The binder covered a mostly helical surface on the co-chaperone DjlA N-terminal domain-containing protein from Alphaproteobacteria. On that surface, a loop led into a helix, and nonpolar side chains from this helix and another formed a patch bordered by arginines, tyrosines and other polar residues.

Target sequence: MIARLKKLLSASTTDTLKVGVDEKKIAIAALLIEAALSDETYCDDERAMVSDVLKRYFDLSDEDVAAVVTEAEAAHAKATQILHFTRTVKETVEFDERVEIIEMLWEIAYADNVISDYEANLVRRVCGLIYVDDKESGNARKRVLAKLKIAE

Starting minibinder, 92 residues: SYKFYKQAIKLANVISALRNGESDDIEQAQVELYVFLDLLFKRVKKKYRSRVYDLQKIFYPFVNKYWDNPSENDIEELFKIVDKLVDFRGKL

Predicted structure:
């Protein structure tokens, strides 16, 4: 828990982070919450999906993922747009991990085994804002489709 | 549609303030343009959505360039991007 705080402090923020919560992971989770909003509603099913994706990709305990999701929901509710979260990711996340973020977004977008134009547009917007090109994003999408056993 | 037109007015006001020298807040204009483009993508007829995405692809490298290395030319580059919004008149 303290080691995660040390990693997060390398992100060059002006404020000391609250104990036990990783600012990097909060920004990533907030992007997943944005992707999970299908009709501008966010309910227990979407929260469970975001929690599951975060838990698997970051190997988090149930306690740790619940803390991250709670903080990310608060941060997302205060935000009018995602540019702050993508700036945090760009400034704090190594490139290979950025590709994993895009993979997480594709997984959220394909949760119902289909994807809307709106969800695809969101993933592409985040790619452009965190410097993940179409080739890397397309490879991440293919990995998600294979994982979900969606024919493409 | 109220949300879309409200945002259009907000963006127009921020851009006007930059053009008139009443503001130098390019970051606020980037925020308002981002929000407007998201609403525009949802509002245009489906056959024009790829054109909105084409404009977003121009905008995102500009945002990243501004974040990494701001310059005096950035306000003029922002205006060029905003000027392309006229291409969507009649496509809503």
């Amino acid at each position: 828990m303290i080691a995660r705080l040390k990693k997060l402090l390398s992100a060059s923020t002006t404020d000391t982070l609250k104990v036990g919560v990783d600012e990097k992971k909060i920004a990533i989770a907030a992007l997943l919450i944005e992707a999970a909003l299908s009709d501008e509603t966010y309910c227990d099913d979407e929260r469970a999906m975001v929690s599951d994706v975060l838990k698997r990709y970051f190997d988090l305990s149930d306690e740790d993922v619940a803390a991250v999701v709670t903080e990310a929901e608060a941060a997302h509710a205060k935000a009018t747009q995602i540019l702050h979260f993508t700036r945090t990711v760009k400034e704090t996340v190594e490139f290979d991990e950025r590709v994993e973020i895009i993979e997480m977004l594709w997984e959220i977008a394909y949760a119902d085994n289909v994807i809307s134009d709106y969800e695809a547009n969101l993933v592409r917007r985040v790619c452009g804002l965190i410097y993940v090109d179409d080739k890397e994003s397309g490879n991440a999408r293919k990995r998600v489709l294979a994982k979900l056993k969606i024919a493409e | 549609s109220y949300k879309f037109y409200k945002q259009a007015i907000k963006l127009a006001n921020v851009i006007s303030a930059l053009r008139n020298g009443e503001s130098d807040d390019i970051e606020q204009a980037q925020v308002e343009l981002y929000v407007f483009l998201d609403l525009l993508f949802k509002r245009v007829k489906k056959k024009y959505r790829s054109r909105v995405y084409d404009l977003q692809k121009i905008f995102y490298p500009f945002v990243n360039k501004y974040w990494d290395n701001p310059s005096e030319n950035d306000i003029e580059e922002l205006f060029k991007i905003v000027d392309k919004l006229v291409d969507f008149r009649g496509k809503l």

The binder's second and third helices formed the interface. Its Tyr34, Tyr60, Val63 and Trp67 covered the target's Ile82, Leu83 and Leu129, while its Asp38 and Arg49 formed salt bridges with the target's Arg125 and Asp117, respectively.

All structures and outcomes described here came from computation, not from measurement. Each variant was made from, and compared with, the best design so far, called the template.

## Variant 1: Y60M

Y60M gave a predicted gain. Like the tyrosine before it, this third-helix methionine lay against the target's Arg125, Gly128 and Leu129. Nearby, the binder gained backbone hydrogen bonds to target Tyr131 and a salt bridge from Lys57 to target Asp134, while losing a hydrogen bond to target Gly128. The slimmer, flexible side chain may have let the helix settle more comfortably. This variant became the template.

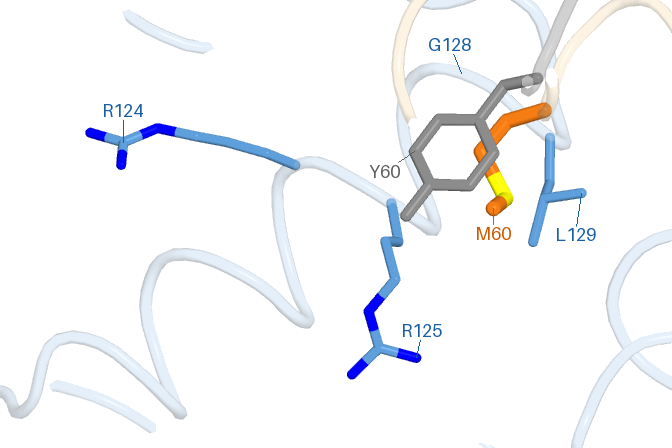
Y60M beside target Arg125, Gly128 and Leu129, with the old side chain gray, the new one orange and target residues blue. Throughout, dashed lines are the polar contacts of just the one model drawn; the discussion ignores those that don't recur across predictions.

## Variant 2: Y53R and P61V

With Y53R and P61V, computed binding went down sharply. In the template's third helix, Tyr53 had rested on target Arg124, and Pro61 on target Gly128 and Tyr131. The variant could not be placed reliably. Repulsion between arginines was a plausible cause, though the two edits were not separated here.

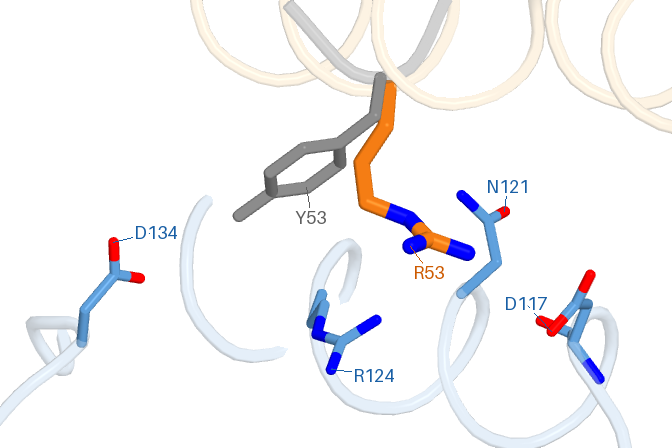
Y53R laid onto the template's pose, near target Asn121, Arg124 and Asp134.

## Variant 3: V31E and N64H

V31E with N64H came out ahead in the prediction. On the binder's second helix, Val31 had touched only target Gln81; glutamate also reached Leu83 and hydrogen-bonded to the backbone of His84. Those residues lay near the start of a target helix, where exposed backbone NH groups generally welcome a carboxylate.

On the third helix, His64 kept the asparagine's hydrogen bond to the backbone of target Leu129 and exchanged contact with Lys90 for packing and a hydrogen bond with Tyr131. Either edit could have contributed, and both passed into the new template.

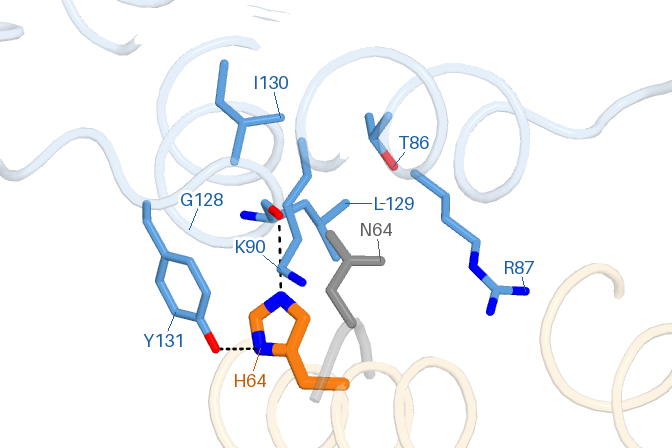
N64H among target Lys90, Gly128, Leu129 and Tyr131.

## Variant 4: D38L and Y53N

D38L and Y53N brought a large predicted loss. The binder gave up the Asp38 carboxylate that had paired with target Arg125, along with the Tyr53 ring beside target Arg124. No dependable complex emerged, and the loss could not be assigned to either edit.

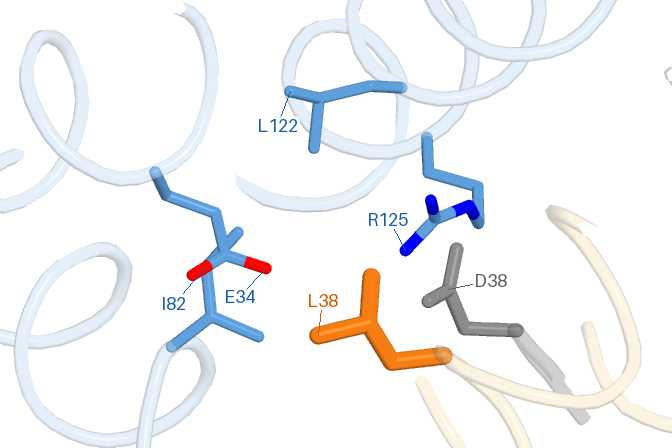
D38L superimposed on the template's pose, near target Glu34, Leu122 and Arg125.

## Variant 5: Q30L and E31V

Q30L with E31V fell far behind in the prediction. Binder position 30 only grazed target Leu83, whichever residue it held. Valine at 31 kept contact with target Gln81 but lost Leu83 and the hydrogen bond to the His84 backbone, the likelier source of the damage.

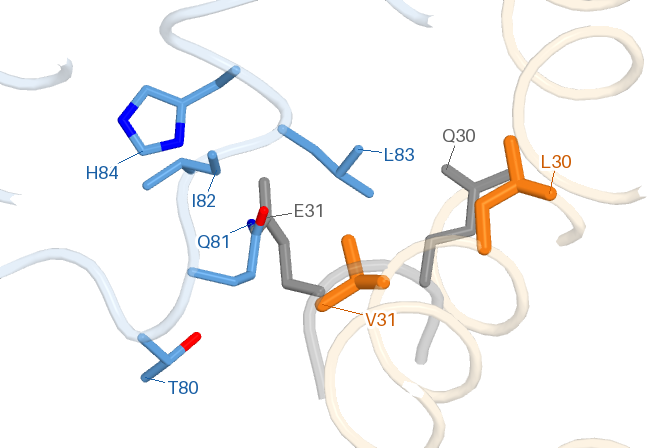
E31V and Q30L beside the target stretch from Thr80 to His84.

## Variant 6: E31V and R51K

Computed binding went down with E31V and R51K. Binder Val31 again reached only target Gln81, and neither residue at position 51 made a lasting contact. This pointed more directly to the value of the glutamate, although the contacts did not explain why the loss was smaller than in variant 5.

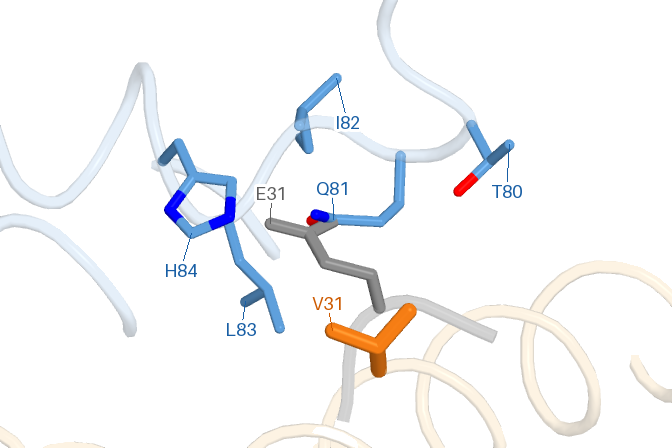
E31V near target Gln81, Leu83 and His84.

## Variant 7: V63F

V63F alone caused a large predicted loss. The binder's third-helix valine had sat against target Leu83, and with phenylalanine the model found no convincing arrangement. The ring was suitably nonpolar but probably too bulky for the space.

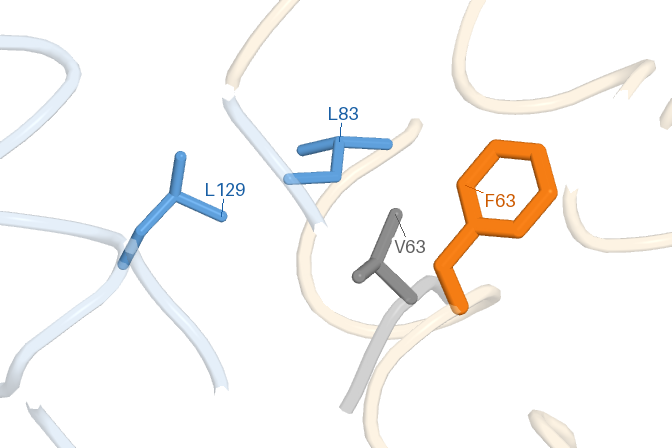
V63F laid onto the template's pose, beside target Leu83 and Leu129.

## Variant 8: Y53R

On its own, Y53R came out far behind in the prediction. It replaced a ring lying against target Arg124 with a like charge, and the binder's placement became uncertain. This edit was therefore enough to account for variant 2, perhaps through repulsion, lost packing or both.

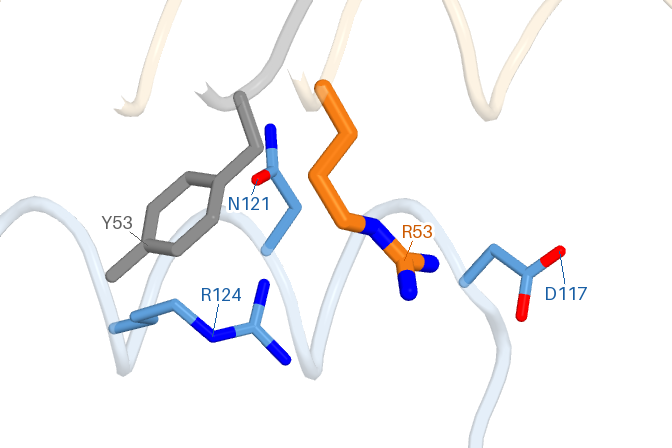
Y53R near target Asp117, Asn121 and Arg124.

## Variant 9: E31D and M60Y

E31D and M60Y sent computed binding steeply down. The binder's shorter Asp31 hydrogen-bonded to target Gln81 but no longer reached Leu83 or the His84 backbone. Its Tyr60 kept target Arg125 and Leu129 but lost Gly128. Both edits may have mattered, since methionine had already outperformed tyrosine.

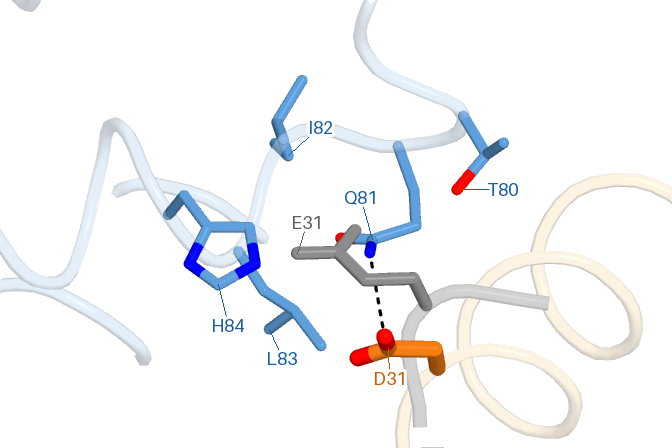
E31D alongside target Gln81, Leu83 and His84.

## Variant 10: F41V and H64D

Pairing F41V with H64D produced a large predicted loss. The binder's second-helix Phe41 had spanned target Asp117, Tyr118 and Asn121, and its His64 had hydrogen-bonded to target Leu129 and Tyr131. Valine offered less surface, and aspartate may have been a poor neighbor for backbone carbonyls, but there was no trustworthy structure to check either idea against.

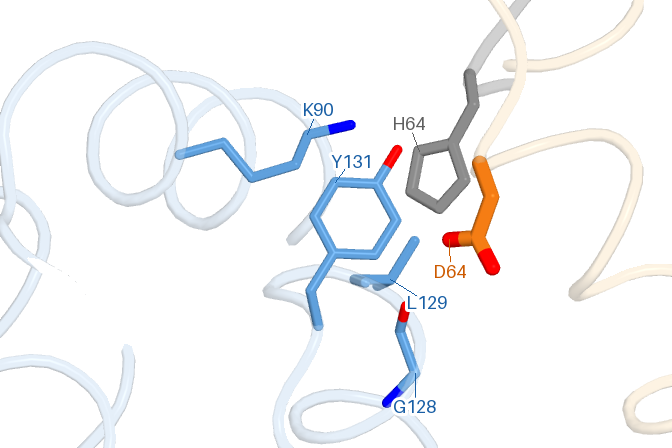
H64D near target Lys90, Leu129 and Tyr131.

## Variant 11: M60Y and H64D

The variant carrying M60Y and H64D trailed far behind in the prediction. Both edits altered binder residues that had touched target Leu129, and no clear binding mode remained. Aspartate at 64 had again accompanied a loss, but only alongside another edit, so its own cost was unresolved.

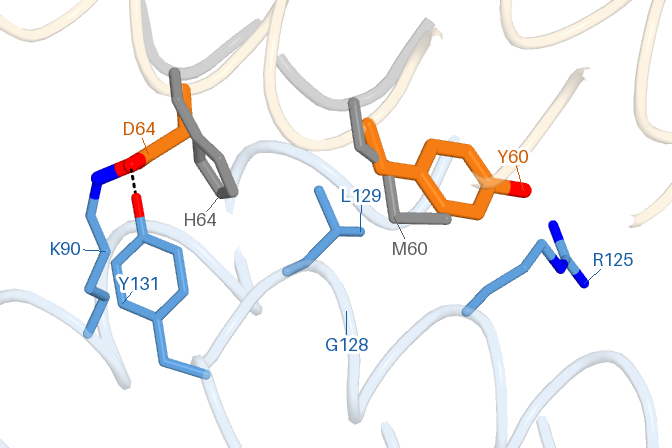
H64D and M60Y beside target Arg125, Gly128, Leu129 and Tyr131.

## Variant 12: E31D and Q56E

With E31D and Q56E, computed binding dropped a long way. Binder Asp31 touched only target Thr80, forfeiting the backbone hydrogen bond to His84. On the third helix, Glu56 formed salt bridges with target Arg124 and Arg125 but lost the glutamine's hydrogen bond to Asn121. The new charge pairs apparently did not make up for what was lost.

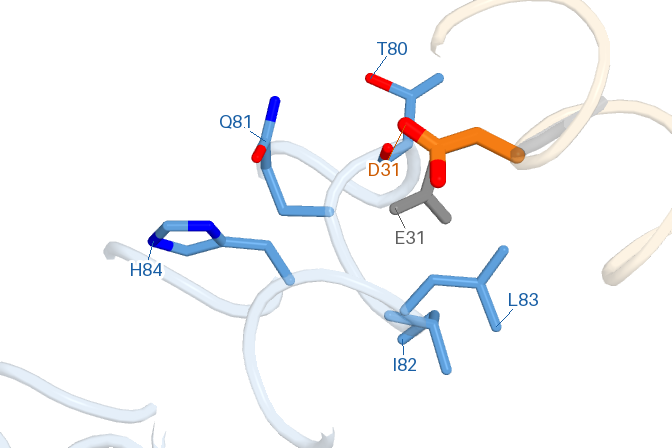
E31D beside target Thr80, Gln81 and His84.

## Variant 13: Q56L

Q56L led to a large predicted loss. Binder Gln56 had lain against target Arg125 while hydrogen-bonding to Asn121, and the leucine variant had no well-defined position on the target. Together with variant 12, this suggested that the glutamine's amide mattered more than its bulk.

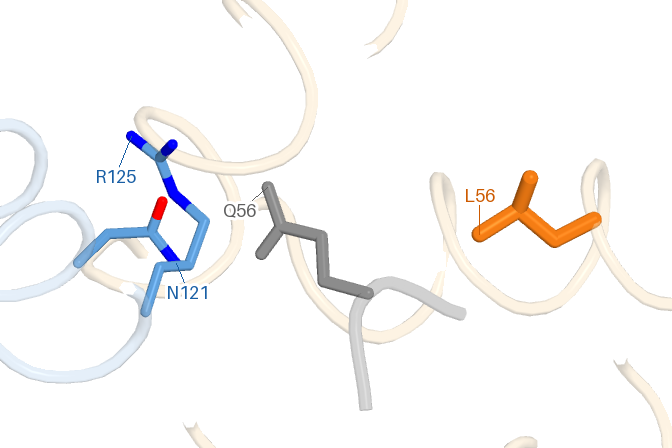
Q56L overlaid on the template's pose, near target Asn121 and Arg125.

## Variant 14: Y34F and D38G

Y34F and D38G yielded a large predicted gain. Binder Tyr34 had touched target Ile82, Leu83 and Arg125, hydrogen-bonding to the arginine. Phe34 kept those neighbors, had a backbone hydrogen bond with Arg125, and extended its packing to target Leu122 and Leu129.

A helical turn away, binder Gly38 merely brushed the surface. It gave up the salt bridge to target Arg125 but also removed a negative charge close to the target's Glu34. Dropping the hydroxyl and the carboxylate may have let the ring sink further into the nonpolar patch, though neither edit was tested alone. Both were carried into the template.

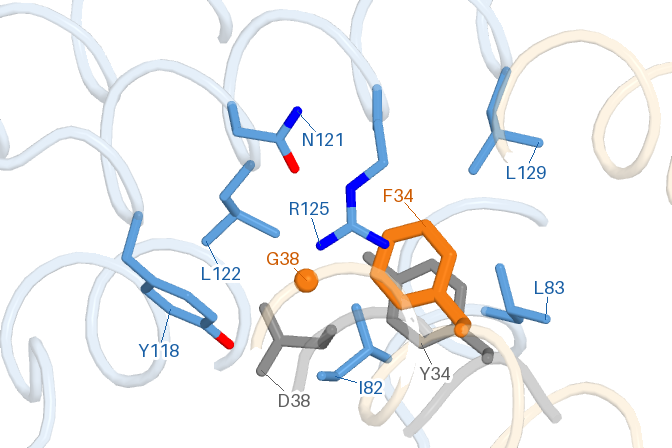
Y34F and D38G among target Ile82, Leu83, Leu122, Arg125 and Leu129.

## Variant 15: E31D and D68E

E31D with D68E came out behind in the prediction. In the new template, binder Glu31 hydrogen-bonded to the backbone of target Ile82, Leu83 and His84; aspartate held the others but missed His84. Binder position 68 went from a glancing contact with target Lys90 to nothing persistent, so the shorter reach at 31 seemed the likelier cause.

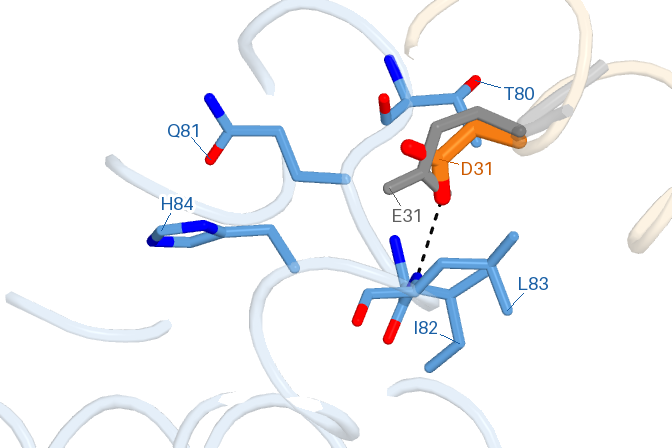
E31D next to target Ile82, Leu83 and His84.

## Variant 16: E31K and W67I

E31K and W67I drove computed binding far down. The first reversed the binder's charge at the start of the target helix, and the second removed a broad third-helix ring that had covered target Thr86, Arg87, Lys90 and Leu129. The complex could not be modelled with confidence, and either edit might have been responsible.

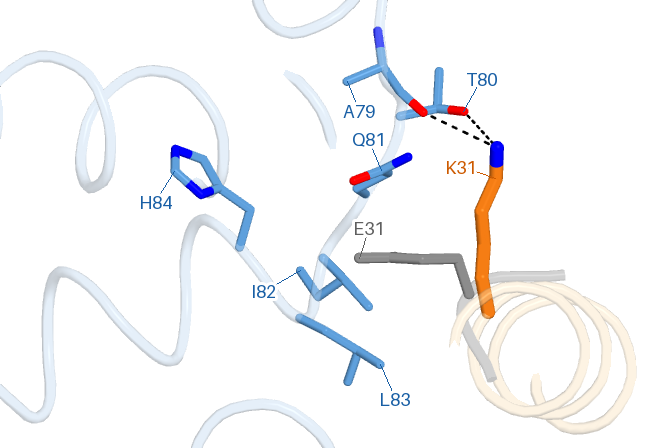
E31K near the target stretch from Ala79 to His84.

## Variant 17: E31K

E31K by itself gave a large predicted loss. The lysine still touched target Gln81 and Leu83 but made none of the glutamate's backbone hydrogen bonds, as expected of a side chain unable to accept them. Binder Glu32 also lost target Thr80, and Phe34 lost target Leu122. The charge reversal was thus sufficient for a loss like that of variant 16, leaving the cost of W67I unknown.

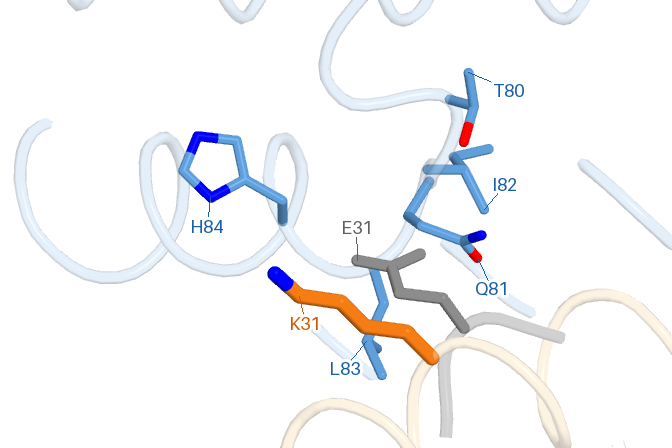
E31K beside target Thr80, Gln81, Leu83 and His84.

## The resulting design

Variant 14 was the best overall. It carried V31E, Y34F, D38G, Y60M and N64H, and came out far ahead of the starting design in the prediction, with a confidently modelled interface.

Final sequence: SYKFYKQAIKLANVISALRNGESDDIEQAQEELFVFLGLLFKRVKKKYRSRVYDLQKIFMPFVHKYWDNPSENDIEELFKIVDKLVDFRGKL

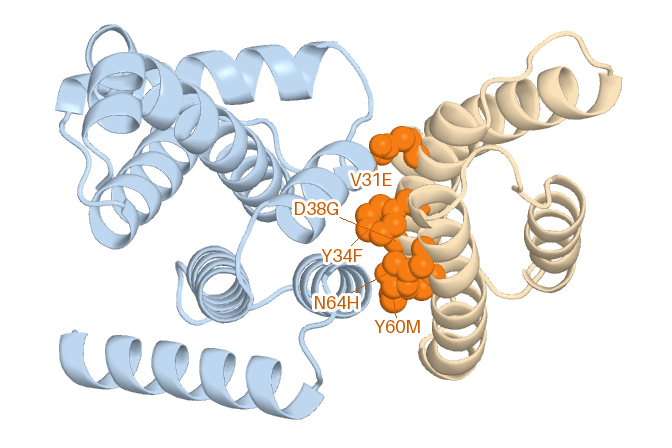
The whole final complex, with the target pale blue, the binder pale orange and side chains that differ from the start as orange spheres.

## What the target wanted from a binder

The predictions favored a closely fitted nonpolar center: binder Phe34, Met60 and Val63 over the patch formed by target Ile82, Leu83, Leu122 and Leu129. Phenylalanine at 34 was favored in combination with glycine at 38, flexible methionine over tyrosine at 60, and compact valine over phenylalanine at 63.

Around that center, they favored well-placed hydrogen bonds. The clearest preference was for glutamate at binder position 31, long enough to reach the backbone of target Ile82 through His84. Binder Gln56 supplied an amide for target Asn121, and His64 bonded to target Leu129 and Tyr131. The binder's aromatic Phe41, Tyr53 and Trp67 were also retained, although the evidence at 41, 64 and 67 came only from paired edits.

The changes to avoid, according to the predictions, were a positive charge at binder position 31 or 53, a shorter side chain at 31, a bulky ring at 60 or 63, and loss of the amide at 56. Salt bridges alone were a poor guide: a variant that added them at target Arg124 and Arg125 fell far behind, while the best design had given up its bridge to Arg125.